The target is a bacterial allose-6-phosphate isomerase / ribose-5-phosphate isomerase B: MNISKVYIASDHAGYEAKMQTKNILESMGLSVVDLGTNSASSSVDYPDFATLVASSIKSSDEFGVLICGSGIGISIAANRFSHIRCALSHNATVARLSREHNDANVLCFGARVVGSDVIKDMVEVFFATEFIGGRHQRRVEKLGACQCF

The starting design is a 71-residue minibinder: QSELEEDDDNYDELYDRLKKASKKSGNETIKDLMEVAKNYKKDGQEKEFIIIIKELRRLVIEDEAKEAASQ

A model of the two together, with the target as the first chain:
């Protein structure tokens, strides 16, 4: 699996989980770009940070992590971008399958939903798991072809 | 109050002021985000540039306030 960059961001609710995630990714030898937010105490709007990560991912070897309180809102915002496949995950099984079957390029979770051991397991498996291709490739291409009204 | 707290729609001018402030700071996060802002500006990604500039403004204002309180 070739990973040139991992872009990470969160709102204020996800700040601590983002810093843990950054440490895990760096311990795996990955190059991390932290796009904010930079404080747990200053309230910010999570769609802005989804935009930063989505706009930074420009090739198949670039990936992201997005975190908010529940993970739900930031995952919705990220999936507005047709090239983003953001997988809202709550355990390592979902994170692994999102890579194998869905070619997910952004891992997403809720800081108030998952504990630190679950975060570690999800991050490690997501960034160690390859897309299996085959029959899944055409389905992934259909995700990218969705139209806005 | 910091001159960076002014409500200013000229984000290129704000970027230049933040660039000067970042040279004075030992805060590595400010330096990293300045590089991100530079790349967004170079690539014509105006929406992303504005988001990062606002984040940088908040962070530099907090950093200046912390430094003033420690004197």
């Amino acid at each position: 699996m070739n990973i040139s960059k991992v872009y990470i961001a969160s709102d204020h609710a996800g700040y601590e989980a983002k810093m843990q995630t950054k440490n895990i990714l760096e311990s795996m030898g990955l190059s991390v770009v932290d796009l904010g937010t930079n404080s747990a105490s200053s309230s910010v709007d999570y769609p802005d940070f989804a935009t930063l990560v989505a706009s930074s991912i420009k090739s198949s070897d670039e990936f992201g992590v997005l975190i908010c309180g529940s993970g739900i809102g930031i995952s919705i915002a990220a999936n507005r971008f047709s090239h983003i496949r953001c997988a809202l995950s709550h355990n390592a099984t979902v994170a692994r399958l999102s890579r194998e079957h869905n070619d997910a390029n952004v891992l997403c979770f809720g800081a108030r939903v998952v504990g630190s051991d679950v975060i570690k397991d999800m991050v490690e498996v997501f960034f160690a798991t390859e897309f299996i291709g085959g029959r899944h490739q055409r389905r992934v291409e259909k995700l990218g072809a969705c139209q806005c009204f | 109050q910091s001159e960076l707290e002014e409500d200013d729609d000229n984000y290129d001018e704000l970027y230049d002021r933040l660039k000067k402030a970042s040279k004075k700071s030992g805060n590595e996060t400010i330096k990293d985000l300045m590089e991100v802002a530079k790349n967004y500006k170079k690539d014509g990604q105006e929406k992303e540039f504005i988001i990062i500039i606002k984040e940088l403004r908040r962070l530099v204002i907090e950093d200046e306030a912390k430094e003033a309180a420690s004197q």

The site spans a target helix carrying Asp48, Phe49, Thr51, Leu52, Ser55 and Ser56, a nearby strand, and loop residues including Leu35, Asn38, Ser42 and Lys58. The binder faced it with its second and third helices. All structures and binding outcomes here were computed, and none was measured. Each round edited the best design so far, called the baseline.

Round 1 made D43Y, I51N and R58V. Ile51 had rested on the target's Asp48, Thr51 and Leu52, while Asp43 and Arg58 only grazed the site. By the model's reckoning, the variant was a far weaker binder. No reliable pose emerged. Putting polar asparagine into a hydrophobic contact was one plausible cause.

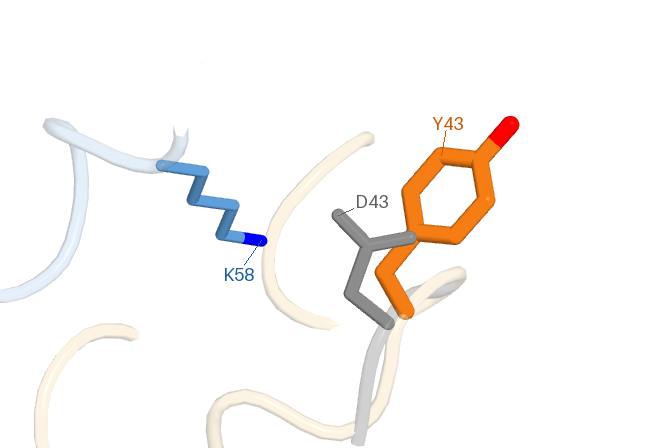
D43Y near target Lys58, with the variant laid onto the earlier pose (old side chain gray, new orange, target residues blue). Throughout, dashed lines are the polar contacts of just the one model drawn; the description keeps to bonds found in a majority of the models.

Round 2 paired L18I, away from the interface, with E48A. Glu48 had lain against the target's Leu52 and Ser55, hydrogen bonding to the serine. Grafting these on greatly improved the predicted grip, and both were kept. Ala48 only brushed those residues, but the binder's Tyr40 now packed on Ser55. A small side chain may have let the helices settle closer.

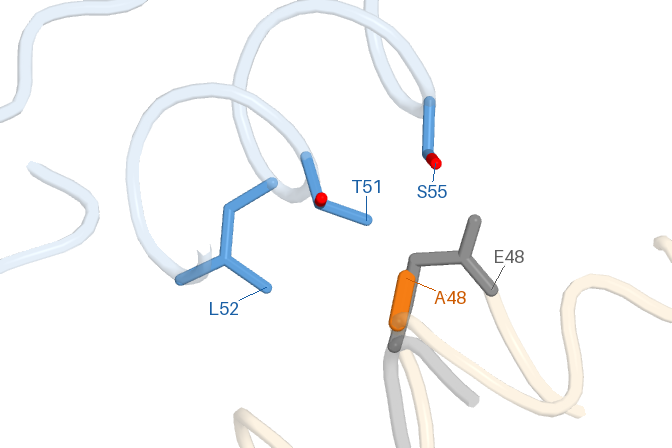
E48A beside target Thr51, Leu52 and Ser55.

Round 3 tried I51A and E55Q. Ile51 had covered the target's Asp48, Thr51 and Leu52, and Glu55 had hydrogen bonded to its Asn38. The substitutions sharply reduced predicted affinity. Ala51 lost Thr51, while Gln55 turned to the target's Leu35 backbone and Phe49. Alanine probably left the hydrophobic contact underfilled.

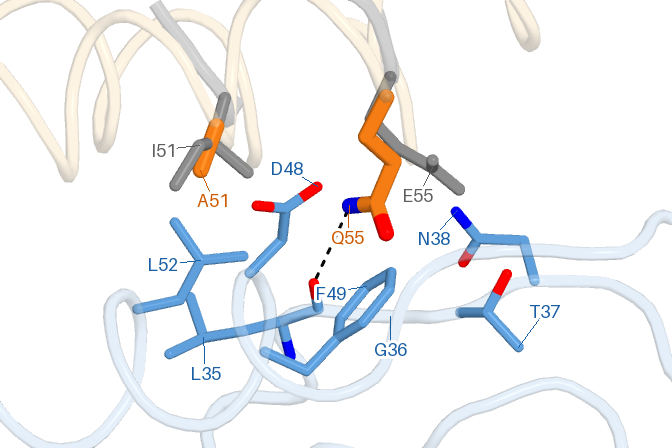
E55Q and I51A near target Leu35, Asn38, Asp48, Phe49 and Leu52.

Round 4 combined Q45E, L59M and S70A. Gln45 had touched the target's Ser55, Leu59 its Asn38, and Ser70 nothing. Computed affinity came out ahead, making this the baseline. Glu45 hydrogen bonded to Ser55 and formed a salt bridge with target Lys58, replacing one from the binder's Asp43. Met59 stayed on Asn38. A better-placed negative charge may have helped.

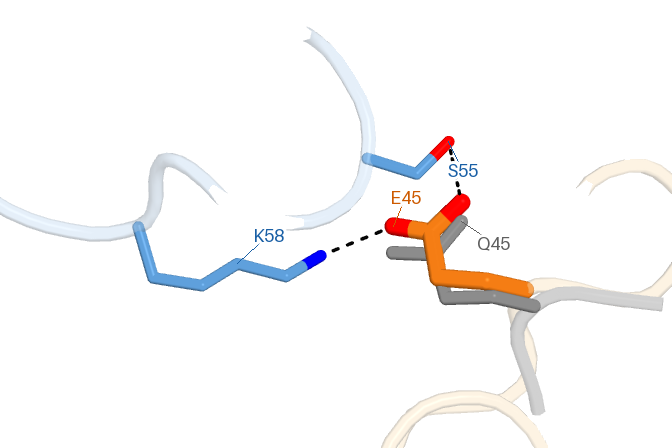
Q45E with target Ser55 and Lys58.

Round 5 brought L33A, E46R, I52L and E55V. Leu33 had contacted the target's Leu35 and Ile52 its Leu52. Glu55 had bonded to target Thr37 and leaned on Phe49, while Glu46 made no contact. The model judged this a stronger binder, and all four edits were carried forward. The binder's new Leu52 reached both target leucines, Val55 kept Phe49, and Ala33 skimmed Asp34. The binder's Thr29 and Asp32 also gained contacts along the target's strand. Replacing a charge beside Phe49 with a hydrophobic group plausibly contributed.

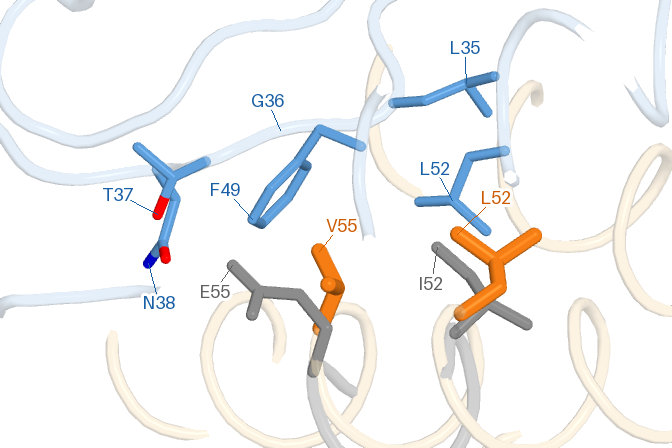
E55V and I52L near target Leu35, Thr37, Phe49 and Leu52.

Round 6 made A33V, E45A, M59F and E62K. Ala33 had grazed the target's Asp34, Glu45 had paired with its Lys58, and Met59 and Glu62 had met its Asn38. These edits greatly loosened the modelled grip. Val33 made only light contact, and Phe59 and Lys62 stayed at Asn38, but the salt bridge vanished, a likely part of the cost.

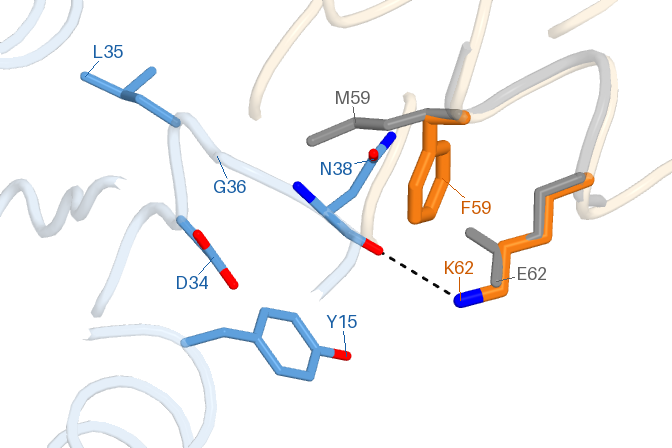
M59F and E62K around target Asp34, Leu35 and Asn38.

Round 7 tested E45Q, A48F, V55A and E62D. The old residues had, respectively, paired with the target's Lys58, brushed its helix, packed on Phe49 and bonded to Asn38. Predicted affinity fell steeply. With no dependable pose, crowding by Phe48 and the lost charge at binder position 45 were only suspects.

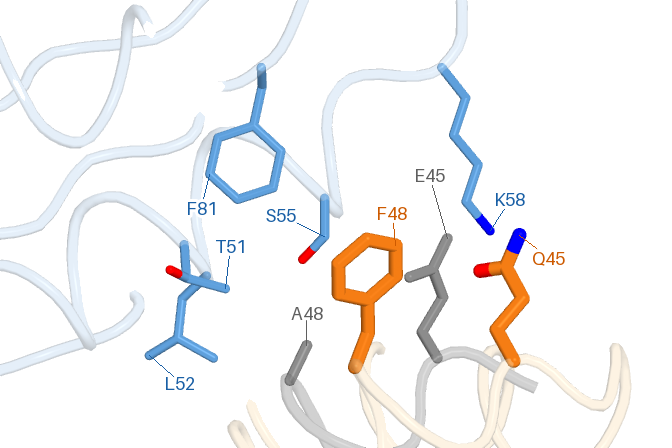
A48F and E45Q near target Thr51, Leu52, Ser55 and Lys58.

Round 8 joined Y40F to M34A and I61L, both off the interface. Tyr40 had packed on the target's Leu52 and Ser55 and hydrogen bonded to Ser56 and the Leu52 backbone. Computed affinity came out about even, so the baseline stood. Phe40 lost those bonds but lay against both serines, suggesting that the ring mattered more than its hydroxyl.

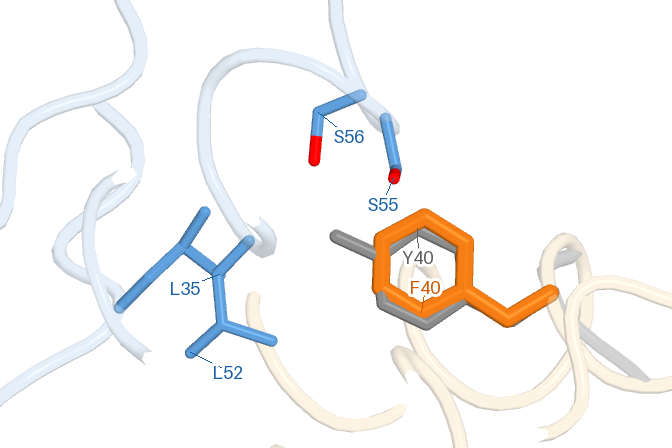
Y40F beside target Leu52, Ser55 and Ser56.

Round 9 put Y40F, again removing the hydroxyl bonded to the target helix, with K47R, at a position lacking steady contact. The model rated the variant about as good as the baseline. Phe40 sat on the target's serines, and Arg47 found no partner.

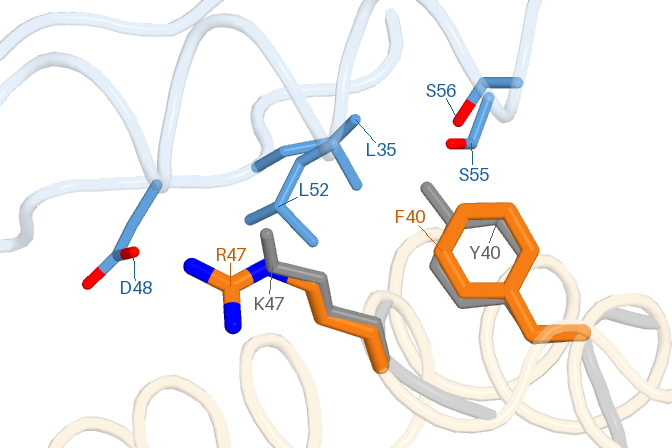
Y40F and K47R near target Asp48, Leu52, Ser55 and Ser56.

Round 10 combined D16E, in the binder's noncontacting first helix, with the same Y40F edit against the target helix. The predicted grip was essentially unchanged. Glu16 touched nothing on the target, and phenylalanine again appeared to stand in for tyrosine.

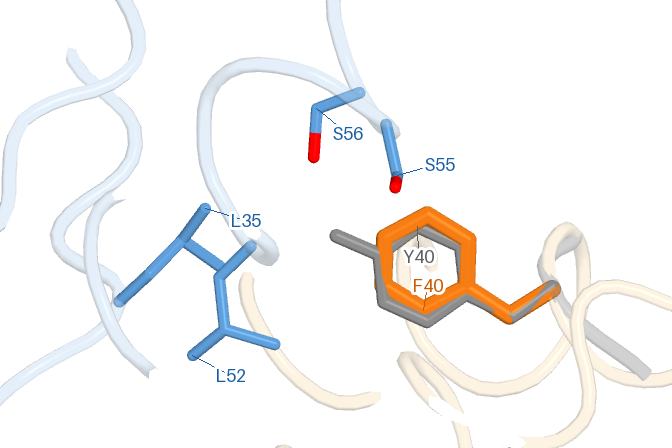
Y40F with target Leu35, Leu52, Ser55 and Ser56.

Round 11 made D32I, V36I, I51N and R58N. Asp32 had touched the target's Val33, Val36 its Leu35 and Ile51 its helix, while Arg58 had hydrogen bonded to Ser42. The substitutions cut predicted affinity heavily. The binder took a different pose in which none of the new residues held a contact, perhaps because several anchors changed together.

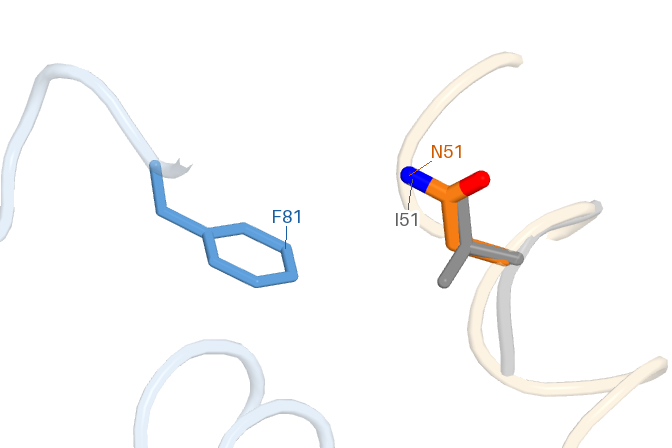
I51N near target Phe81, with the old binder laid onto the new pose.

Round 12 tried Y11P, I50E and E62A. Only Glu62 had engaged the target, hydrogen bonding to Asn38. Modelled affinity came out roughly level. Ala62 merely grazed Asn38 and the others stayed clear, so that bond looked dispensable.

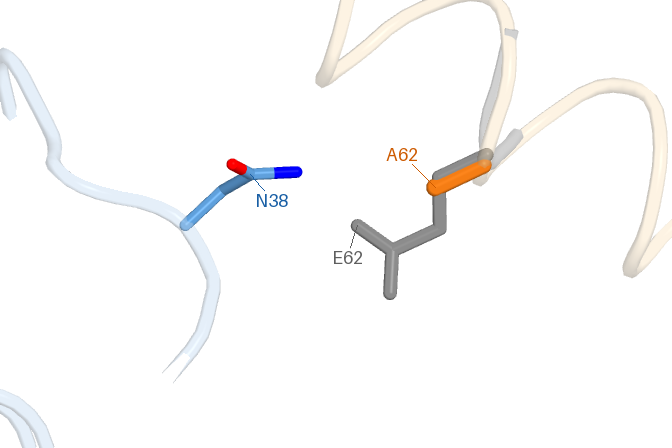
E62A beside target Asn38.

Round 13 brought T29H, D43E, I51N and R58Q. Thr29 had bonded to the target's Lys22 and packed on Asp34, and Asp43 had grazed its Lys58. Ile51 and Arg58 had held the target's helix and Ser42. The model made this a much weaker binder, without a trustworthy pose. As in rounds 1 and 11, Ile51 and Arg58 were lost together, so their effects could not be separated.

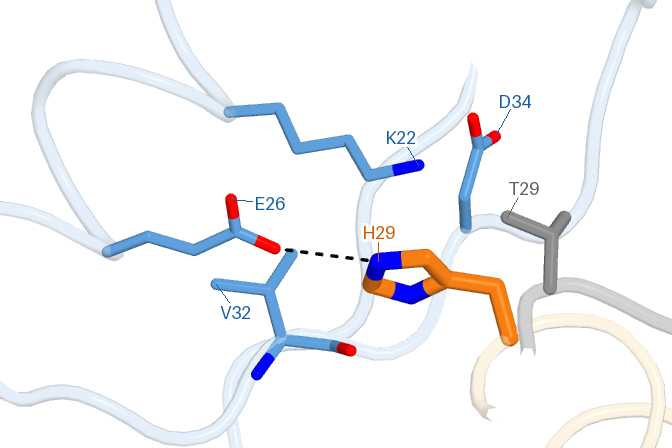
T29H near target Lys22, Glu26, Val32 and Asp34.

Round 14 combined I18A, M34V, Y40F and A48P. Ile18 and Met34 had no target contact, while Tyr40 had gripped the target helix and Ala48 had brushed it. The edits left the predicted grip about the same. Phe40 met the target's serines and Pro48 packed on Ser55. Proline was probably tolerated because it is compact and sat near the start of a helix.

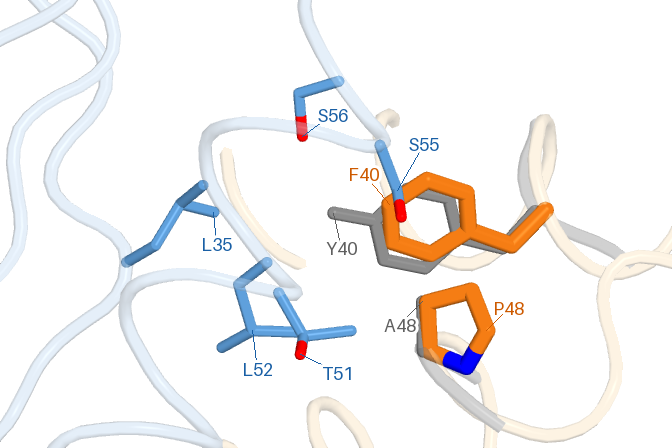
Y40F and A48P against target Thr51, Leu52, Ser55 and Ser56.

Round 15 paired R17K, off the interface, with Y40F at the contact with target Leu52, Ser55 and Ser56. The substitutions were about neutral for predicted affinity. Phe40 kept the serines, and the binder's Val36 picked up target Tyr7 without evident benefit.

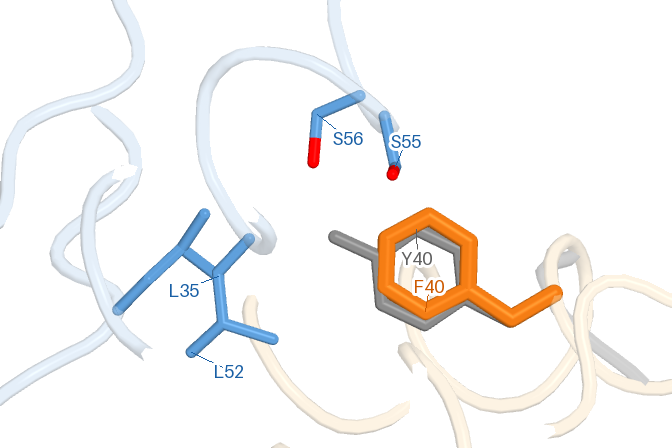
Y40F facing target Leu35, Leu52, Ser55 and Ser56.

Round 16 made Y40L, I51N, L52Y and M59I. Tyr40 and Ile51 had held the target helix, the binder's Leu52 had spanned target Leu35 and Leu52, and Met59 had touched Asn38. Computed affinity came out far behind. The pose shifted and contacts along the target's strand were lost. Tyr52 bonded to target Ser56, but Leu40 kept only Ser55, and Asn51 and Ile59 made glancing contact. Disrupted hydrophobic packing was a likely cause, even with Arg58 retained.

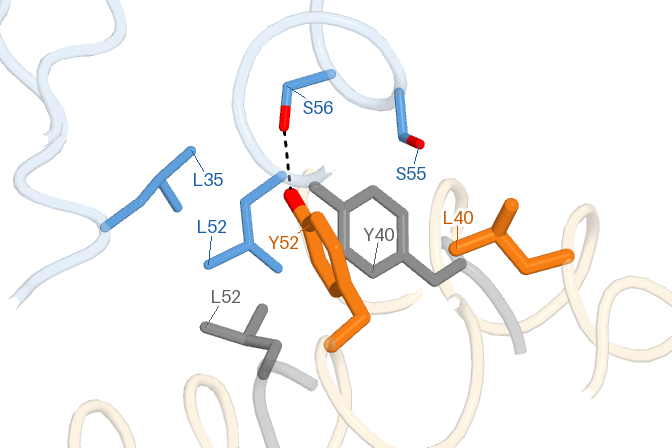
L52Y and Y40L near target Leu35, Leu52, Ser55 and Ser56.

Round 17 tested D32V, E45Q, A48Y and M59S. These positions had met the target's Val33, Lys58, helix and Asn38, respectively. By the model's reckoning, the variant bound far more weakly. In a shifted pose, Val32 spread onto target Lys5 and Tyr7 and Tyr48 lay on the helix, while Gln45 and Ser59 lost contact. The bulky tyrosine may have displaced the binder.

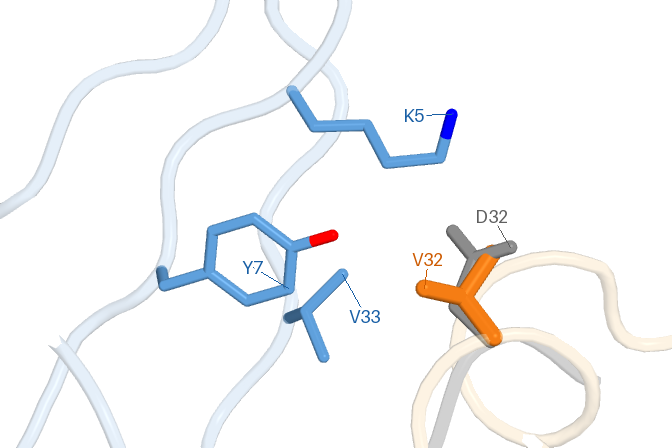
D32V with target Lys5, Tyr7 and Val33, the old binder laid onto the new pose.

Round 18 tried Y40T, E45Q, V55I and R58S. The old residues had engaged the target's helix, Lys58, Phe49 and Ser42, in that order. The edits greatly weakened the modelled grip. Ile55 added target Leu52, but Thr40 lost contact, and Gln45 and Ser58 only grazed the surface. The extra packing apparently could not offset a missing ring, salt bridge and hydrogen bond.

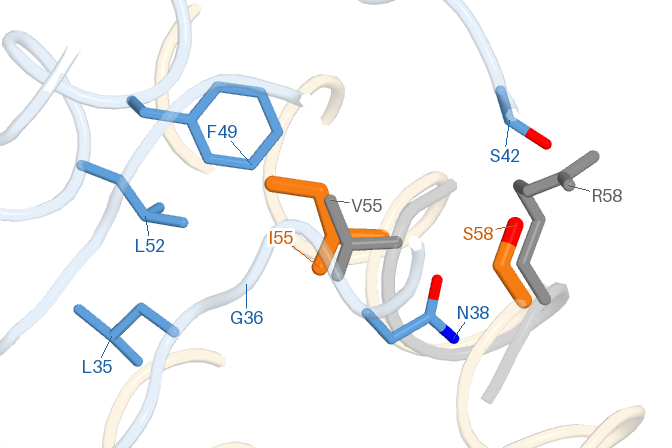
V55I and R58S near target Asn38, Ser42, Phe49 and Leu52.

Round 19 paired Y40V with R58K. Tyr40 had anchored on the target helix, and Arg58 had bonded to target Ser42. The substitutions greatly reduced predicted affinity. Val40 made no steady contact, the lysine only skimmed Ser42 and its neighbours, and the binder's Leu52 slipped off target Leu35. Valine was probably too short to replace a ring, though the lysine may have shared the blame.

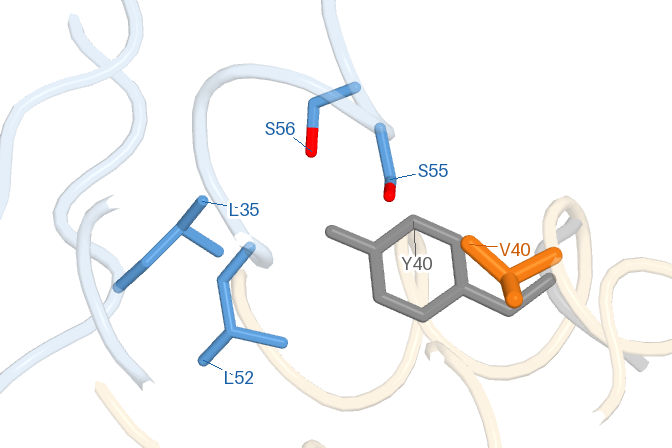
Y40V near target Leu35, Leu52, Ser55 and Ser56.

The best design was the one from round 5, carrying L18I, L33A, Q45E, E46R, E48A, I52L, E55V, L59M and S70A. It had a confidently modelled interface and was predicted to bind far better than the start.

Its sequence is: QSELEEDDDNYDELYDRIKKASKKSGNETIKDAMEVAKNYKKDGERKAFIILIKVLRRMVIEDEAKEAAAQ

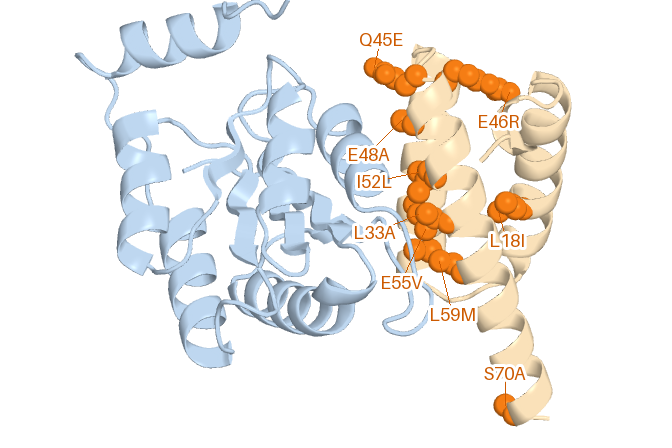
The final complex, with the target pale blue, the binder pale orange and side chains that differ from the start as orange spheres.

The predictions favor a hydrophobic centre, with the binder's Val36, Ile51, Leu52 and Val55 covering the target's Leu35, Leu52 and Phe49. They favor an aromatic ring, tyrosine or phenylalanine, at binder position 40, and a compact residue at 48. Around the rim, the preferred arrangement has Glu45 opposite target Lys58, Arg58 reaching Ser42, Met59 on Asn38, and Thr29 and Asp32 along the target's strand. The hydrogen bond from the binder's Glu62 appeared optional.

Because edits always came in groups, each preference is an inference. The predictions argue against asparagine or alanine at binder position 51, a nonaromatic residue at 40, an aromatic one at 48, removing the charge at 45, and replacing Arg58, even with lysine.